# Side-chain swaps in a nanobody designed against a sigma-70 region 2 protein

The target was an RNA polymerase sigma-70 region 2 domain-containing protein from Sorangium cellulosum, and the sequence used may represent just one domain.

Target sequence: MERILAERRWIAARVTSGGVPRRDREDVVQAVIVAAWMAVEADRYRPDPSVAPRRALLGWLFGIVWRKVGHHVNRAWVRREIPMADPWSALPS

The site combined a largely hydrophobic helical face with a loop at the N-terminus. The binder was a nanobody of 113 residues, numbered sequentially along its chain rather than by an antibody convention.

Starting design: DVQLVESGGGLVQPGGSLRLSCAASESIANFKLMAWYRQGPGEQRELVAVISRSGRTDYADSVKGRFTISRDNAKNMVYLLMSNLRPEDTAVYYCNREGKPPWGQGTQVTVSS

Modelled complex:
Amino acid sequence: MERILAERRWIAARVTSGGVPRRDREDVVQAVIVAAWMAVEADRYRPDPSVAPRRALLGWLFGIVWRKVGHHVNRAWVRREIPMADPWSALPS
Amino acid sequence: DVQLVESGGGLVQPGGSLRLSCAASESIANFKLMAWYRQGPGEQRELVAVISRSGRTDYADSVKGRFTISRDNAKNMVYLLMSNLRPEDTAVYYCNREGKPPWGQGTQVTVSS
């Protein structure tokens, strides 16, 4: 279970693909890692034992990445007061 | 807001060891996660180690096997034991709770070859 920080590069690739500006990427990546560890401490990580452990972890981490990237993009967009059709639709998977 | 004060930094030769300390103004027993970050010159702040309330730990690949994070709830302290230090470990080190501001001033570690 102690492999979340080992996936830092994978997380960073997903954060980049989600459209987070370069200067903010480290903060968002590290927010994902922290959120993941807080969820583990809350006993919220329940991997399917029939799935390879790393694949299960990455699938779960992807959900956290999606939420953190979406929150970041939406907050930055709102603070700029620039109209967008749907900031969530701009996030890559 | 909790205040976190880092100490124990200094100048050390490659291969040397240091123990960093983080004193908290409030009880750390209830924080779900404590962490050490570092920031080198001109670089962004990098998460290097975490410790959960239950004592689970995780480390960045660049420091795994050389650094040990620990906590002492009775003394209200978090520690980072750094061994086999390398020049690339040179940075200001920051203690933090749960990835949230405020950040302290940090403690400088310099590894000079």

All contacts and outcomes below came from computed structures assessed at the interface, and none was measured. In the starting model, the binder's CDR1 lay against target Val34, Trp37, Met38 and Glu41, while CDR2 stretched from target Glu41 across Trp37 to Ile4 and Leu5. The framework met target residues including Glu26, Gln30 and Ile33. A script chose the swaps, applying each step to the best design so far.

## 1. S54K/D58W

Following S54K/D58W, the target was predicted to be bound far less well than by the starting design. In CDR2, binder Ser54 had hydrogen-bonded to target Glu41 through both backbone and side chain. Binder Asp58 had hydrogen-bonded to target Trp37 and the backbone of Ile4 and Leu5, while resting against Leu5 and Trp37.

The variant could not be placed reliably, so its new contacts were unknown. Tryptophan cannot accept hydrogen bonds as a carboxylate does, and lysine may have been too long to replace serine despite its complementary charge. Either swap could have been responsible.

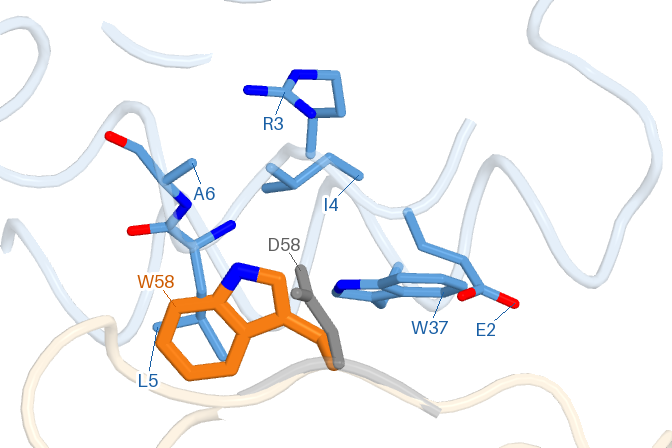
D58W is overlaid on the earlier pose near target Ile4, Leu5 and Trp37, with the old side chain gray, the new one orange and target residues blue. Dashes in these pictures mark polar contacts in a single prediction; only those that persist from model to model count as bonds in the text.

## 2. S54A/D58G

In this binder, S54A/D58G sharply reduced predicted binding. Alanine removed the hydroxyl that had met target Glu41, and glycine removed the carboxylate between the target's loop and Trp37. No dependable complex emerged. Since smaller residues fared as poorly as larger ones, lost hydrogen bonds were a more economical explanation than crowding alone.

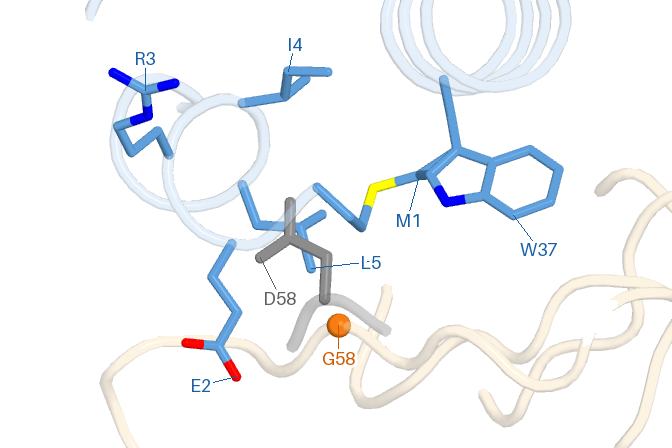
D58G is shown near target Arg3, Ile4, Leu5 and Trp37.

## 3. L33Y/S52L

With L33Y/S52L installed, the nanobody was expected to be a greatly inferior binder. Its Leu33, in CDR1, had rested on target Val34 and Trp37, and its Ser52, in CDR2, had hydrogen-bonded to target Glu41. The variant's position was uncertain. Tyrosine may have crowded the helix, while leucine offered the acidic side chain no hydrogen-bond donor.

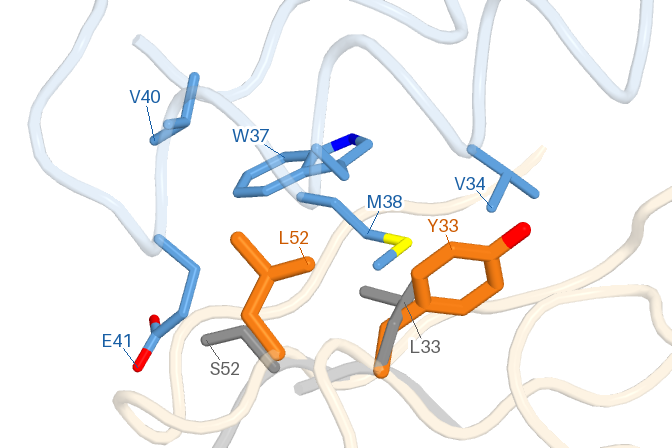
L33Y/S52L is overlaid on the earlier pose beside target Val34, Trp37, Met38 and Glu41.

## 4. G55E

The G55E variant seemed, in the model, to bind more strongly than the starting design, and it became the best design so far. Neither glycine nor glutamate at this CDR2 position touched the target consistently, so direct contacts did not explain the gain. An indirect effect on the loop was possible, since nearby binder Asp58 now also formed a salt bridge with target Arg3.

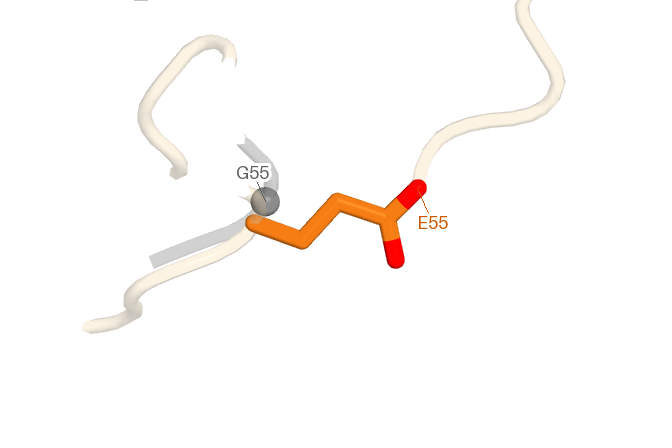
G55E is shown with no target residue close enough to be drawn.

## 5. R53N/D58L

Carrying R53N/D58L, the design was predicted to be a much weaker binder than the G55E design. Binder Arg53, in CDR2, had lain against target Glu41 and formed a salt bridge with it, and Asp58 had paired with target Arg3. Both replacements were uncharged, and the resulting model was unreliable. Leucine roughly resembles aspartate in shape but lacks its polarity, which probably mattered beside exposed backbone, although the two swaps were not separated.

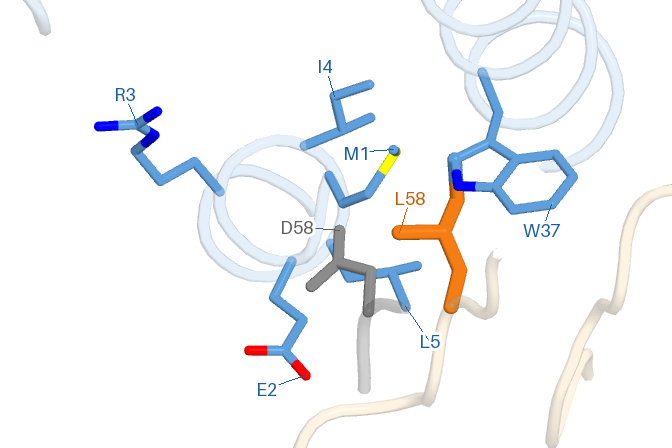
D58L is shown beside target Arg3, Ile4, Leu5 and Trp37.

## 6. T57L/E98I

After T57L/E98I, computed binding fell far below that of the best design so far. Binder Thr57, in CDR2, had only grazed target Trp37, while Glu98, in CDR3, had leaned on target Met38. Although greater hydrophobicity might seem to suit these partners, no credible binding arrangement was found. The old contacts did not explain so large a loss.

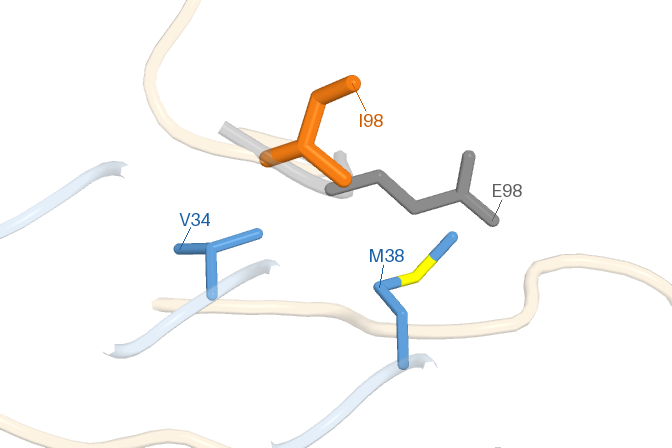
E98I is overlaid on the earlier pose near target Val34 and Met38.

## 7. R53P/S54P

The R53P/S54P swaps greatly weakened predicted binding. Both binder residues had engaged target Glu41, and the variant lacked a well-defined placement. Proline has no charge, hydroxyl or backbone NH to offer a carboxylate, and consecutive prolines may also have distorted the CDR2 turn.

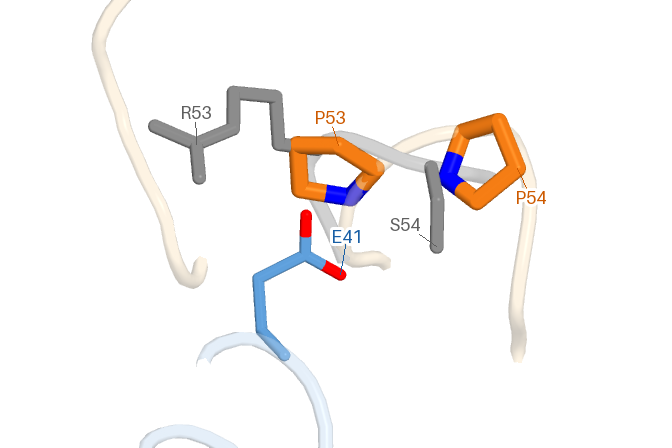
R53P/S54P is overlaid on the earlier pose beside target Glu41.

## 8. V50R/D58Y

With V50R/D58Y in place, the nanobody was modelled as a far poorer binder. Its Val50, in CDR2, had made hydrophobic contact with target Leu5 and Trp37, both shared with Asp58. The new contacts could not be established. Arginine probably put a long, charged chain into a nonpolar space, while tyrosine gave up the charge that had complemented target Arg3.

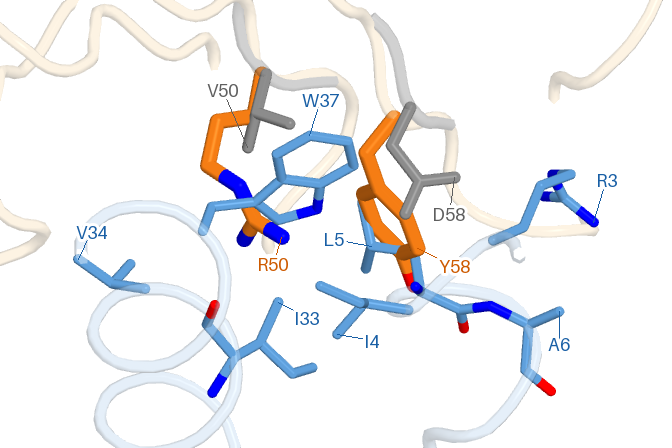
V50R/D58Y is overlaid on the earlier pose near target Arg3, Leu5, Ile33 and Trp37.

## 9. L33V/Y59T

The L33V/Y59T variant appeared, by prediction, to bind more strongly than the G55E design, and both swaps were carried forward alongside G55E. Binder Leu33 had contacted target Val34 and Trp37, whereas Val33 contacted Trp37 and Met38. In CDR2, binder Tyr59 had made a backbone hydrogen bond to target Arg3, whereas Thr59 merely brushed target Leu5. Binder Asp58 also lost its salt bridge to Arg3.

The compact valine may have fitted the helix better, but the gain could not be assigned to either swap alone.

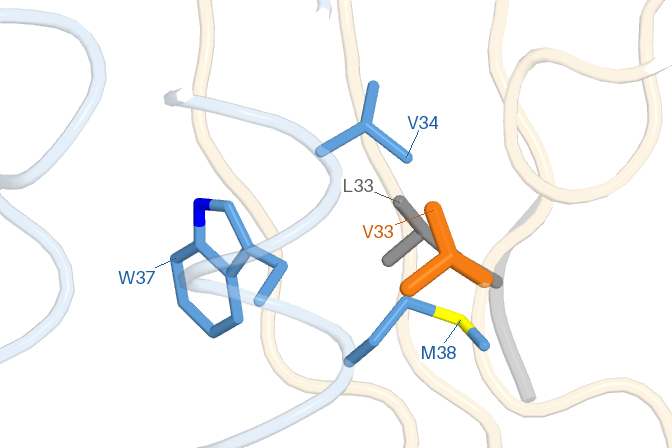
L33V is shown against target Val34, Trp37 and Met38.

## 10. S52R/G99E

Carrying S52R/G99E, the design was expected to bind much more weakly than the best design so far. Binder Ser52 had hydrogen-bonded to target Glu41, and Gly99, in CDR3, had been in marginal contact with target Val34. The prediction gave no trustworthy complex. Arginine could in principle pair with Glu41 but, like leucine in step 3, may have been too large here. Glutamate also added charge near a hydrophobic residue.

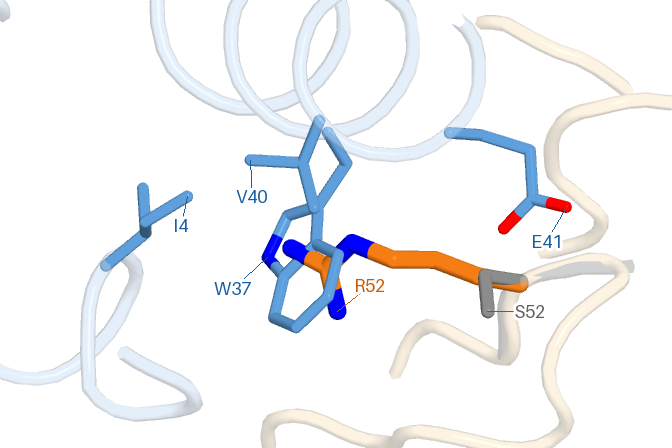
S52R is overlaid on the earlier pose near target Trp37, Val40 and Glu41.

## 11. V50H/S52R

Following V50H/S52R, the target was predicted to be held far less well. Binder Val50 had rested on target Trp37, close to where Ser52 met target Glu41, and the variant's orientation was unresolved. Histidine, like arginine in step 8, was larger and more polar than valine. Together, these results suggested limited room at positions 50 and 52, although neither was changed alone.

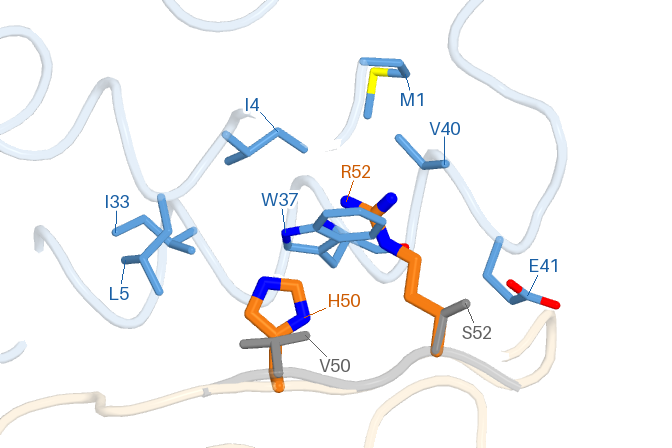
V50H/S52R is overlaid on the earlier pose near target Leu5, Trp37 and Glu41.

## 12. D58V

On its own, D58V severely reduced computed binding and left the complex poorly defined. Valine could in principle have kept nonpolar contact with target Leu5 and Trp37, but its side chain could not hydrogen-bond to Trp37 or the backbone of Ile4 and Leu5. This swap isolated binder position 58 and suggested that hydrophobic contact could not replace those bonds.

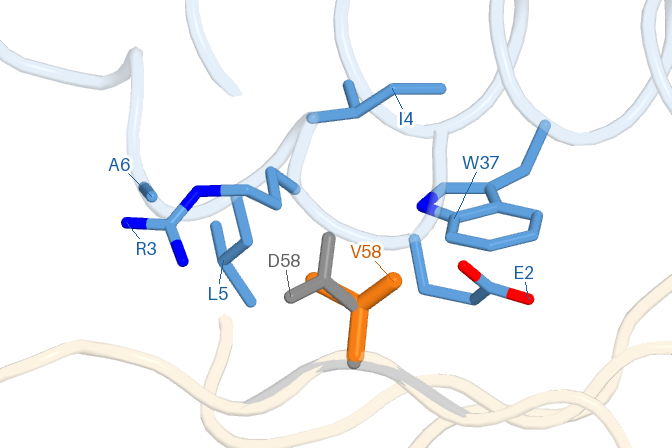
D58V is overlaid on the earlier pose beside target Ile4, Leu5 and Trp37.

## 13. T59S

With T59S installed, the nanobody was predicted to be a much inferior binder. Serine touched target Leu5 only lightly, as threonine had, and binder Ser52 gained contact with target Trp37. These contacts did not account for the drop. Threonine's extra methyl group may have helped support the shape of CDR2.

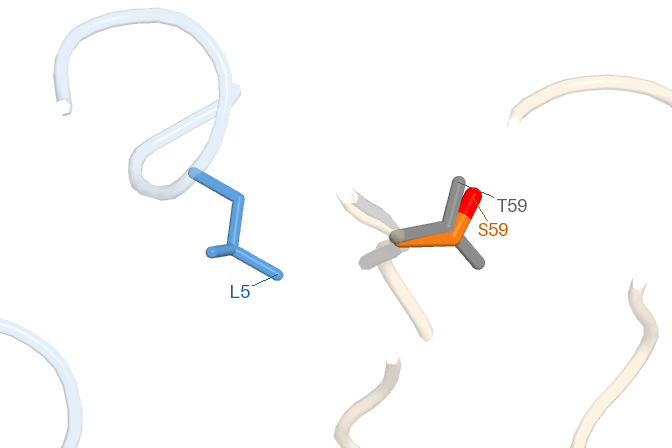
T59S is shown near target Leu5.

## 14. D58S

The D58S variant seemed in the calculations to bind far less strongly than the best design so far, and it could not be positioned with confidence. Serine is polar but shorter than aspartate and uncharged. Its lone hydroxyl probably could not bridge target Trp37 and the backbone of Ile4 and Leu5, suggesting that polarity alone was insufficient.

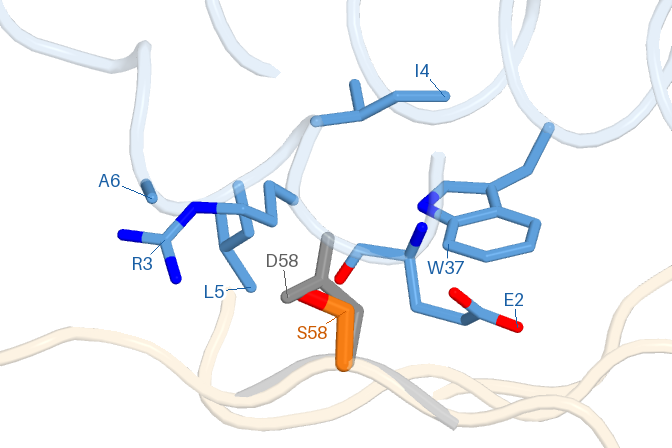
D58S is overlaid on the earlier pose beside target Ile4, Leu5 and Trp37.

## 15. N30R/T59I

Carrying N30R/T59I, the design was predicted to be a stronger binder than the best design so far, and both swaps were kept. Binder position 30, in CDR1, made no consistent target contact as asparagine or arginine. Where Thr59 had brushed target Leu5, Ile59 restored the backbone hydrogen bond to target Arg3. Binder Asp58 regained its salt bridge to Arg3, and binder Lys32 gained contact with target Ala42.

Isoleucine, branched like threonine but larger, may have helped position the backbone, although its contribution was not separated from that of N30R.

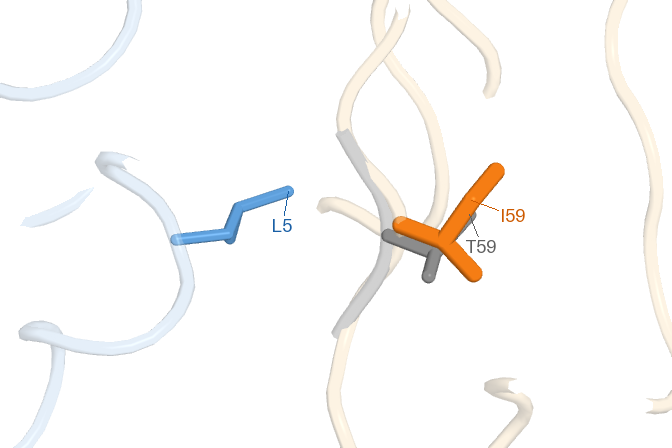
T59I is shown near target Leu5.

## 16. D58W/I59P

After D58W/I59P, expected binding was far weaker than for the best design so far, and no reliable placement was obtained. Tryptophan removed the carboxylate that had engaged the target's loop and Trp37. Proline, lacking a backbone NH, may additionally have disrupted the bond between binder position 59 and target Arg3.

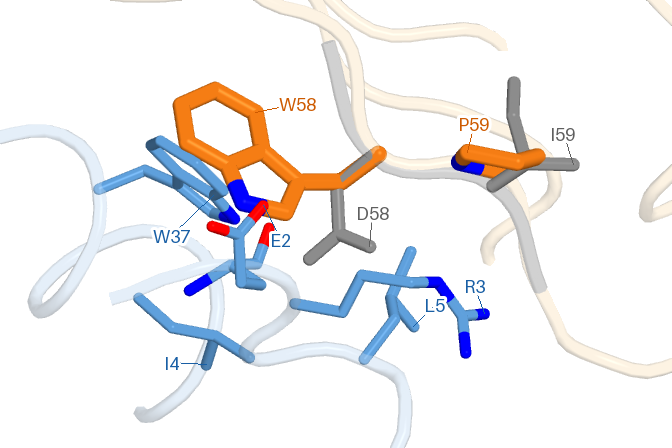
D58W/I59P is overlaid on the earlier pose near target Arg3, Ile4, Leu5 and Trp37.

## Final design and what the predictions favored

The best design overall came from step 15 and carried N30R/L33V/G55E/Y59I relative to the start. Its predicted binding was far better than that of the starting design, and its interface was modelled with confidence.

Final design: DVQLVESGGGLVQPGGSLRLSCAASESIARFKVMAWYRQGPGEQRELVAVISRSERTDIADSVKGRFTISRDNAKNMVYLLMSNLRPEDTAVYYCNREGKPPWGQGTQVTVSS

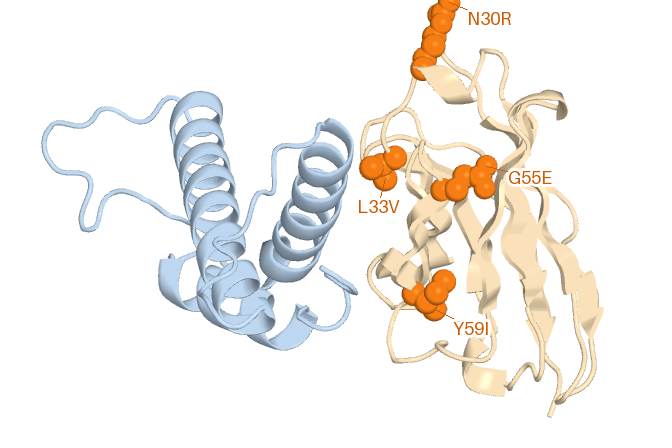
The final complex is shown with the target pale blue, the binder pale orange and side chains that differ from the start as orange spheres.

The predictions most clearly favored aspartate at binder position 58, where it linked target Arg3, the backbone of Ile4 and Leu5, and Trp37. Every replacement fared far worse, including valine and serine tested alone. On evidence from paired swaps, they also favored Ser52, Arg53 and Ser54 around target Glu41, and compact hydrophobic residues at binder positions 33 and 50 against target Trp37.

Isoleucine at binder position 59 accompanied the best result, and Glu55 helped without steady target contact. Binder Lys32 and Glu98 covered target Met38, Leu47 met target Leu5, Gln30 and Ile33, and Asp61 paired with target Arg3, but none was tested alone.

The predictions argued against losing the carboxylate at position 58, shrinking position 59 to serine, adding bulk at positions 33, 50 or 52, and putting proline in the CDR2 contact positions. They favored keeping the polar CDR2 contacts intact and refining the residues around them.